The target was the FAD assembly factor SdhE from Gammaproteobacteria.

Target sequence: MYSEAELNKFRWRSRRGMLELDLLLLPFFEEEFTNLPEKMQHTFVRLLEQDDPDLMMWFSRKAEAEDPELAGLVQMILDRVQP

Starting nanobody, numbered sequentially along its chain: DVQLVESGGGLVQAGGSLRVSCAASGRTDSIRFIGWFRQAPGKEREFVAAISLLLDIPYYADSVKGRFTISRDSAKNTVYLQMNSLKPEDTAVYYCAAMKDYYRGGLAPPDSWDYWGQGTQVTVSS

Modelled complex:
């Protein structure tokens, strides 16, 4: 579905410069993205467009994203790294 | 500035358990991660575990995953490492470390960590 150029863009966008977010987003992209259903791939691309403060609030569980697709993906990423 | 004090080290038989603690004090508001390294005689200091203070997400080296648990007291700047199913190869000086918001190279390189404790000896006898 996505081109090589688009995949490189998403990889770049997954690295936010905050180690907390990098440890969540980049491994998920590298290990899971291409195996996701197409709809969930689009949701991940939308997640990358969100601001770092919003991502931090969601990943810390201090707030939930209003969009249920984003909230579900956030939970999936958290489930992948939590014991 | 920031002070890290380890406690809880000691001697334990193989298969046993031990909990070490790290208390952080001073200017701790800039600390983003607290973690543990260990150094066995004749070896380099190696990453064991860390926890993100903003997200409360733990990270483990493969060699300890499933046996060690890092956690923190939400009311204090204290981080714990519960070590279960201990093996003689876990024998080392365990160092607490803290990382500020300055990103350098991930969790594993010791050079990524800004503050270090004095270390506490953990000895696992067969």
């Amino acid at each position: 579905m996505y081109s090589e150029a688009e995949l490189n863009k998403f990889r770049w966008r997954s690295r936010r410069g905050m180690l907390e977010l990098d440890l969540l987003l980049l491994p998920f992209f590298e290990e899971e993205f291409t195996n996701l259903p197409e709809k969930m791939q689009h949701t991940f691309v939308r997640l990358l467009e969100q601001d770092d403060p919003d991502l931090m609030m969601w990943f810390s569980r201090k707030a939930e994203a209003e969009d249920p697709e984003l909230a579900g993906l956030v939970q999936m990423i958290l489930d992948r790294v939590q014991p | 500035d920031v002070q890290l004090v380890e406690s809880g080290g000691g001697l334990v038989q193989a298969g046993g358990s031990l909990r070490v603690s790290c208390a952080a004090s001073g200017r701790t508001d800039s600390i983003r991660f607290i973690g543990w390294f260990r150094q066995a005689p004749g070896k380099e200091r190696e990453f064991v575990a860390a926890i993100s203070l903003l997200l409360d997400i733990p990270y483990y080296a493969d060699s300890v995953k499933g046996r060690f648990t890092i956690s923190r007291d939400s009311a204090k700047n204290t981080v714990y490492l519960q070590m279960n199913s201990l093996k003689p190869e876990d024998t080392a000086v365990y160092y607490c470390a803290a990382m500020k918001d300055y990103y350098r190279g991930g969790l594993a390189p010791p050079d990524s960590w800004d503050y270090w404790g004095q270390g506490t000896q953990v000895t696992v006898s067969s």

All structures and binding outcomes described here are computational estimates, and none has been measured.

The first candidate carried F33R in the binder's CDR1, and predicted binding was reduced. Phe33 had rested against Leu19, Glu20 and Leu23 of the target, whereas the arginine variant could not be placed reliably. A charged side chain was probably a poor replacement for an aromatic ring beside these leucines. The starting nanobody remained the parent sequence.

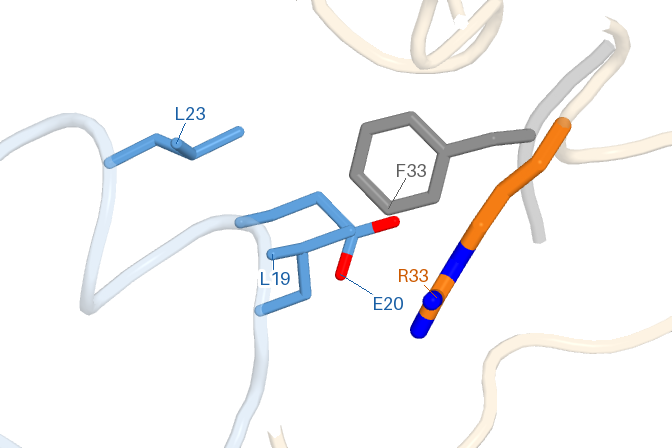
F33R is shown beside target Leu19, Glu20 and Leu23, with the old side chain in gray, the new one in orange and target residues in blue. In every panel, a dashed line is a polar contact in that particular model; the text follows the consensus of the predictions, so the two can differ.

Pairing G106R with A108Y in CDR3 improved predicted binding. Arg106 only grazed target Leu19, as the glycine had, and neither alanine nor tyrosine at binder position 108 made a lasting contact with SdhE. The contacts therefore did not explain the gain. Both substitutions entered the parent sequence.

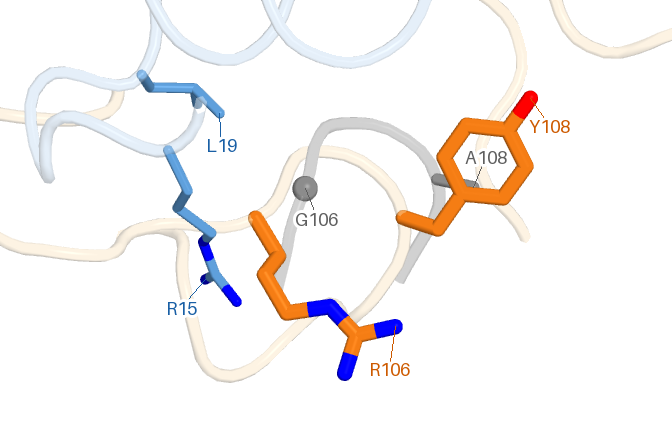
G106R and A108Y are shown with target Arg15 and Leu19.

A candidate combining L55N and Y59L in CDR2 with R106D was predicted to diminish binding greatly. In the parent sequence, Leu55 lay against target Glu20, Met56, Phe59 and Ser60, and Tyr59 against target Leu23. The variant had no dependable binding mode. A polar amide in place of Leu55 may have spoiled a partly hydrophobic fit, but the lost ring at 59 and the reversed charge at 106 could also have contributed.

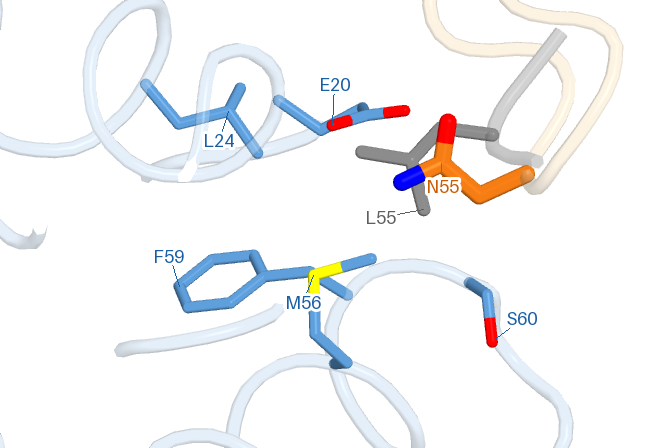
L55N is shown with target Glu20, Leu24, Met56, Phe59 and Ser60.

With L54R and R106W, predicted binding was reduced. Binder Arg54 still lay against target Met56, as the leucine had, and Trp106 made fuller contact with target Leu19 than the arginine it replaced. That added contact was not enough. Placing a charge beside the methionine or removing Arg106 may have been costly, and neither substitution was kept.

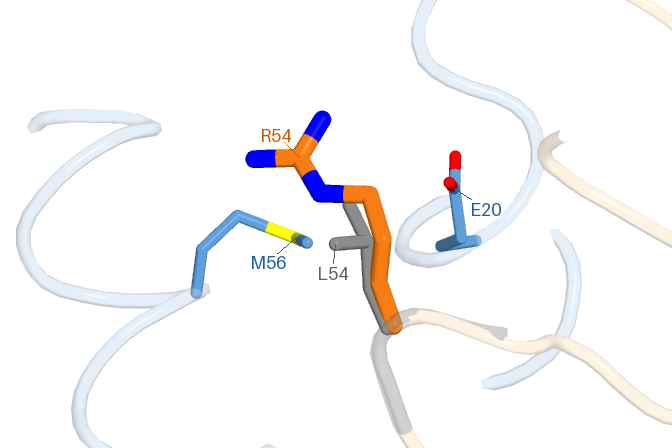
L54R is shown with target Glu20 and Met56.

The substitutions R32K, L55H and Y103H together reduced predicted binding sharply. Binder Arg32 had formed a salt bridge with target Glu20, Leu55 had covered the patch around target Met56 and Phe59, and Tyr103 had leaned on target Gly17. No trustworthy arrangement emerged for this candidate, even though lysine preserved the positive charge, and the loss could not be assigned to any one substitution.

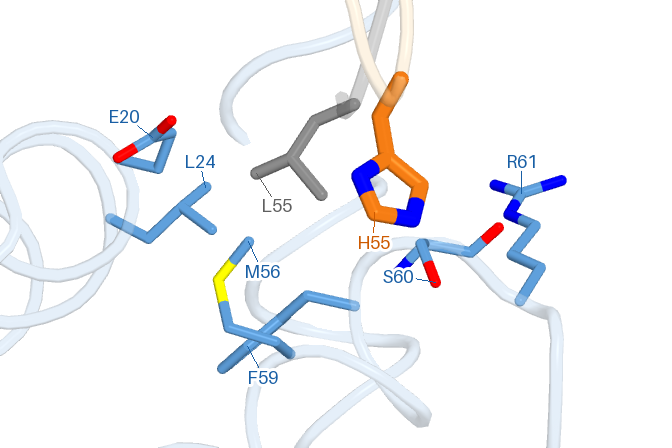
L55H, laid onto the parent sequence's pose, is shown with target Glu20, Leu24, Met56, Phe59, Ser60 and Arg61.

Y102S, alone in CDR3, was predicted to boost binding. The tyrosine had merely brushed target Gly17. Ser102 instead settled against target Leu19, formed a backbone-to-backbone hydrogen bond with it, and also hydrogen-bonded to target Glu20. Main-chain bonds require a close approach, so the smaller side chain probably let the loop reach a position that the ring had prevented. Ser102 was carried forward.

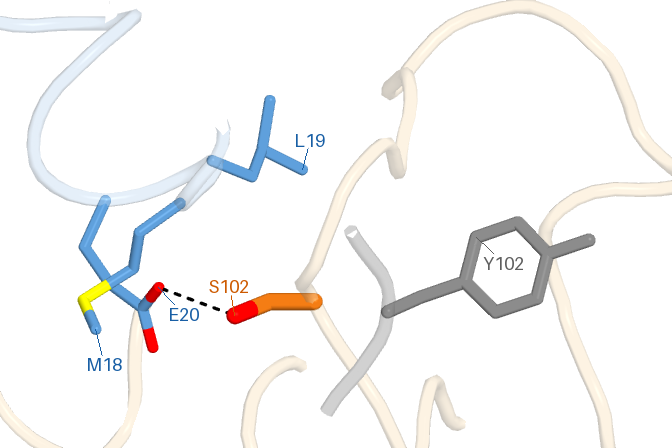
Y102S is shown with target Met18, Leu19 and Glu20.

Against this new parent sequence, R32Y, Y103R and R106G greatly reduced predicted binding. The salt bridge to target Glu20 gave way to a glancing contact from Tyr32, and Arg103 scarcely reached target Gly17, on which the tyrosine had rested. Position 106 stayed at the margin of target Leu19. The binder's unchanged Arg104 also lost its backbone hydrogen bond with target Gly17, suggesting that the disturbance spread along CDR3.

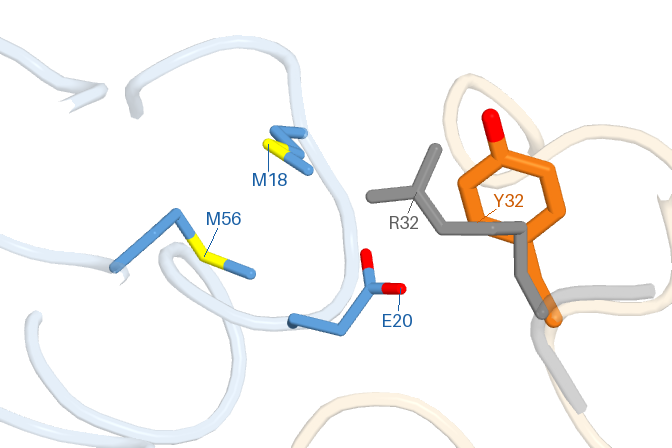
R32Y is shown with target Met18, Glu20 and Met56.

The next candidate carried L54D, M99R and Y108A, and its predicted binding was much reduced. Binder Leu54 had lain against target Met56, and Met99 against target Leu19. Asp54 only skimmed target Met56, Ser60 and Lys62, Arg99 hardly met the leucine, and position 108 remained out of steady contact. Exchanging hydrophobic partners for charged groups, which are costly to withdraw from water, was a plausible cause.

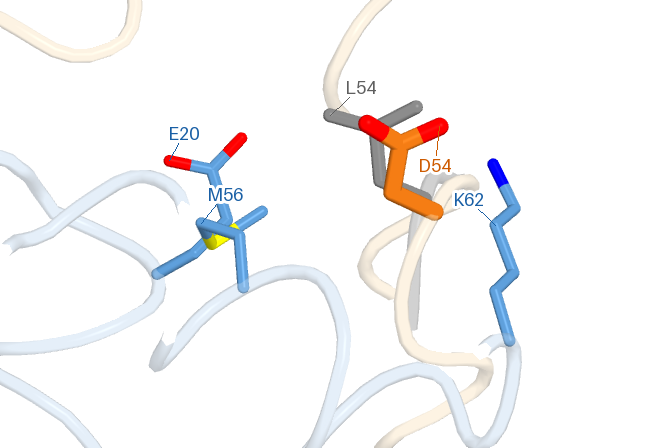
L54D is shown with target Glu20, Met56 and Lys62.

Introducing R32Y, M99W and D101N was predicted to diminish binding severely. The candidate lacked the arginine that paired with target Glu20 and had a rigid, bulky indole where the flexible Met99 had met target Leu19. Binder Asp101 had made no consistent target contact. The modelled complex was too uncertain to show what the new side chains did.

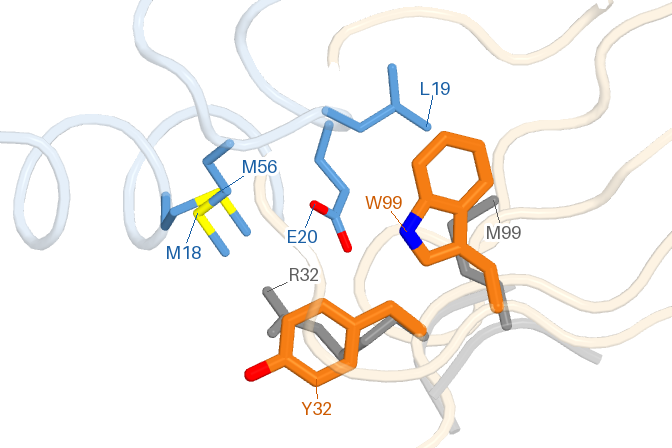
R32Y and M99W are shown with target Met18, Leu19, Glu20 and Met56.

R32M on its own reduced predicted binding. Methionine kept a long, flexible side chain at this binder position but had no charge, and the salt bridge with target Glu20 dwindled to a faint contact. This candidate isolated the value of Arg32, which most likely lay in the charge and hydrogen bonding that its guanidinium group offered the carboxylate.

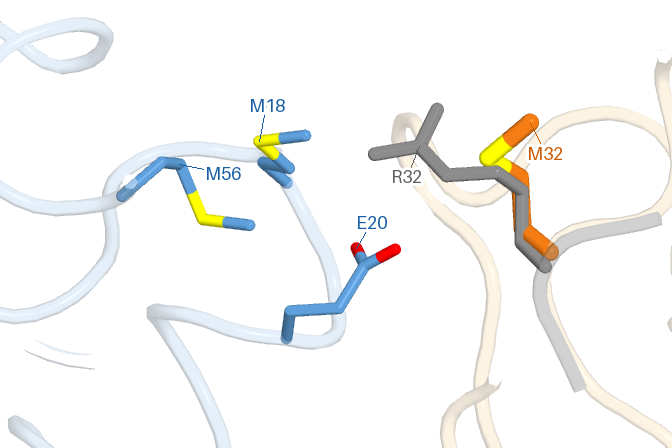
R32M is shown with target Met18, Glu20 and Met56.

When D56S, Y59R and Y103F were combined, predicted binding fell steeply. Ser56 lost the aspartate's light touch on target Gln82. Arg59, however, still lay against target Leu23 and added a hydrogen bond to its backbone, while Phe103 kept the contact with target Gly17. These modest changes did not account for so large a loss, and they showed that a new hydrogen bond need not signal a better design.

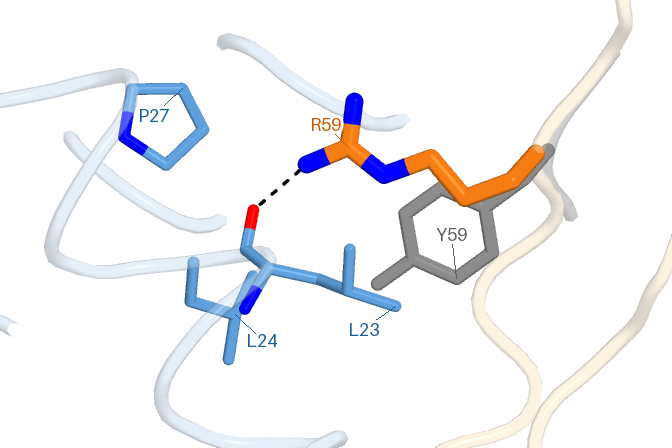
Y59R is shown with target Leu23, Leu24 and Pro27.

I34M in CDR1 left predicted binding essentially unchanged. Neither isoleucine nor methionine engaged the target steadily, although the position adjoined binder Phe33. One hydrophobic residue apparently stood in for the other, and the parent sequence retained Ile34.

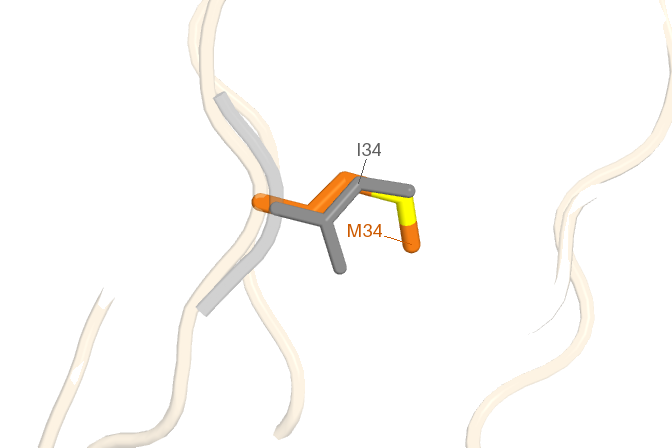
I34M is shown with no target residue near enough to be drawn.

The pair D56S and Y59V strongly reduced predicted binding. The slight contact with target Gln82 disappeared again, while Val59 remained against target Leu23. Both candidates containing D56S had also lost Tyr59, so the effects could not be separated. The aromatic ring may have covered the leucine better than its replacements, or binder Asp56 may have helped to shape CDR2.

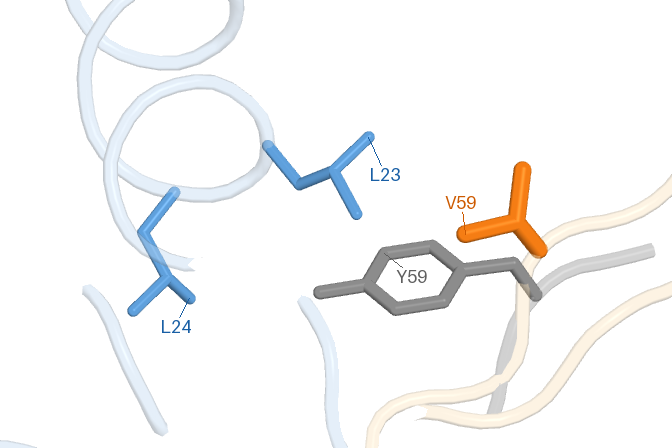
Y59V is shown with target Leu23 and Leu24.

With R104H in CDR3, predicted binding was about the same. His104 preserved the backbone hydrogen bond with target Gly17, consistent with an interaction that needs no particular side chain. Elsewhere, binder Tyr103 gained contact with target Met18, while binder Leu55 and Ile57 lost their contacts with target Met56 and Leu24, respectively. The substitution was not adopted.

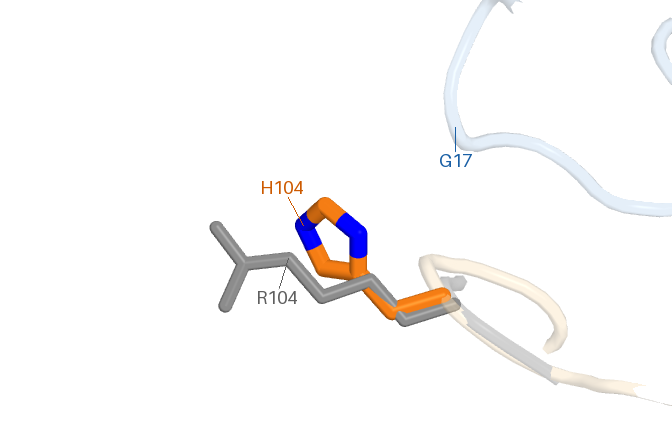
R104H is shown with target Gly17.

R106G, which restored the starting residue, was predicted to diminish binding. Arginine and glycine alike only brushed target Leu19, but their neighbours changed. Binder Ser102 lost its hydrogen bonds to target Leu19 and Glu20, and Arg104 lost its backbone bond to target Gly17. A new contact between binder Tyr103 and target Leu19 did not compensate. Arg106 thus seemed to act indirectly, perhaps by favoring a loop conformation that the more flexible glycine held less well.

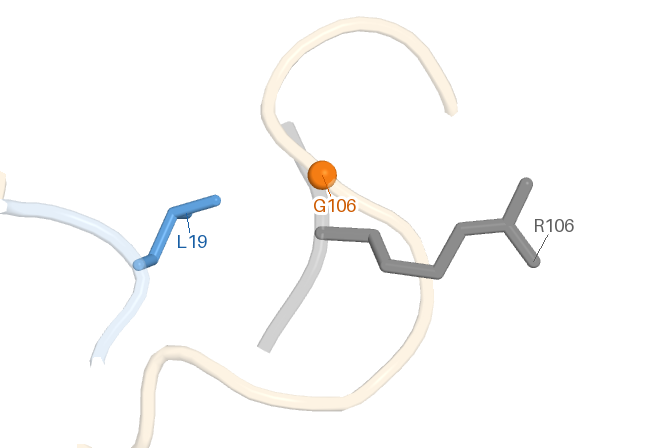
R106G is shown with target Leu19.

A candidate bearing F33Q and L54F had greatly reduced predicted binding. It lacked the ring that had covered target Leu19, Glu20 and Leu23, carried a larger residue where Leu54 had met target Met56, and found no convincing position on SdhE. The result agreed with F33R in suggesting that binder position 33 needed a nonpolar surface, although Phe54 may have shared responsibility.

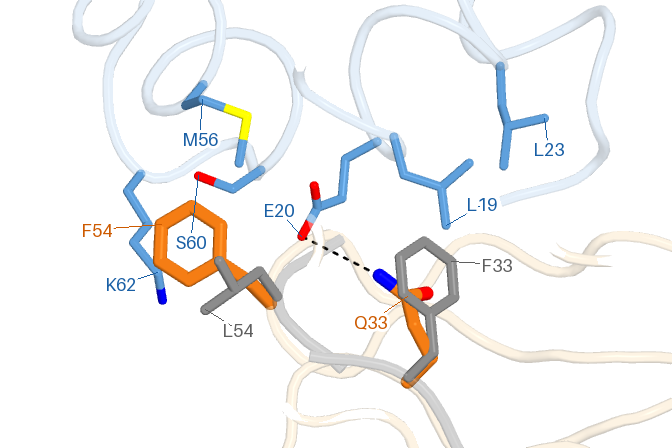
F33Q and L54F are shown with target Leu19, Glu20, Leu23, Met56, Ser60 and Lys62.

The single substitution S52R in CDR2 reduced predicted binding drastically. Binder Ser52 had sat just within reach of target Glu20, but arginine produced an unresolved binding mode with no evidence of a new salt bridge. There was probably too little room for so long a side chain, whatever the attraction of the nearby carboxylate.

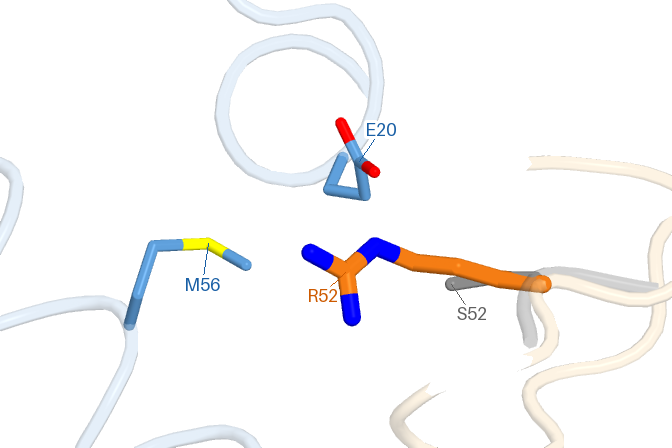
S52R, laid onto the parent sequence's pose, is shown with target Glu20 and Met56.

Together, S52A, P58T and G105A improved predicted binding. Ala52 stayed small and kept a marginal contact with target Glu20, and Thr58, like the proline, had no stable target contact. Ala105 rested against target Leu19, which the glycine had only grazed. Its methyl group may have added hydrophobic contact and restrained CDR3, although no candidate tested it alone. All three substitutions were kept.

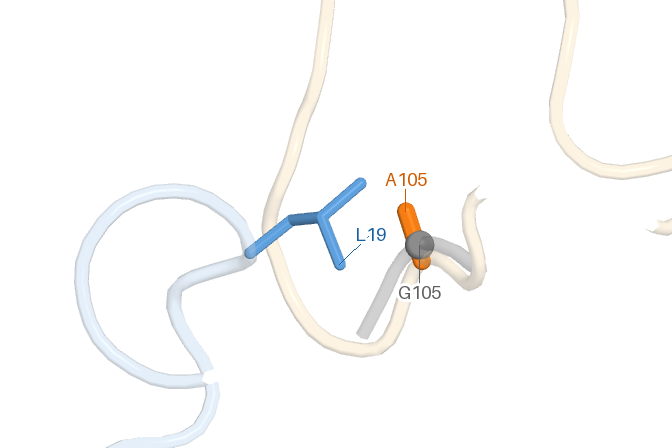
G105A is shown with target Leu19.

This candidate was the best overall. It differed from the starting nanobody by S52A, P58T, Y102S, G105A, G106R and A108Y, its predicted binding was greatly improved over the start, and its interface was modelled with confidence.

Final sequence: DVQLVESGGGLVQAGGSLRVSCAASGRTDSIRFIGWFRQAPGKEREFVAAIALLLDITYYADSVKGRFTISRDSAKNTVYLQMNSLKPEDTAVYYCAAMKDSYRARLYPPDSWDYWGQGTQVTVSS

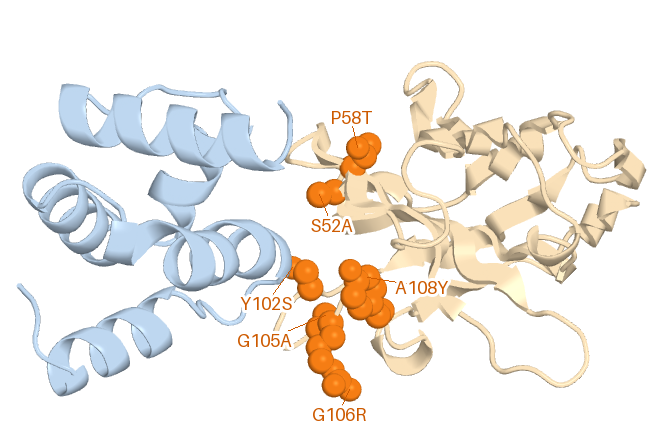
The whole final complex is shown with SdhE in pale blue, the nanobody in pale orange and the side chains that differ from the start as orange spheres.

The predictions favored a binder that gave target Glu20 polar partners while covering the hydrophobic surface around it. In CDR1, this meant arginine at 32 for the salt bridge and phenylalanine at 33 against target Leu19 and Leu23. In CDR2, the favored design kept leucines at 54 and 55 against target Met56, with Leu55 also reaching target Phe59 and Ser60, and tyrosine at 59 against target Leu23, although these positions were changed only in combinations. Binder Ile57, against target Leu24, Val81 and Gln82, and Leu107, against target Leu19 and Leu23, extended the nonpolar surface but were never varied.

In CDR3, the predictions favored a close main-chain fit to target Gly17 and Leu19. Serine at 102 supplied hydrogen bonds, position 104 bonded through its backbone as either arginine or histidine, and arginine at 106 appeared to support both. Binder Met99 and Ala105 offered nonpolar contact to target Leu19, and Tyr103 lay against target Gly17. The models argued against removing the charge at 32, placing arginine at 33 or 52, or returning glycine to 106, and position 52 seemed best kept small. Less directly, they disfavored polar or charged replacements at 54, 55 and 99, where the binder met hydrophobic side chains of SdhE.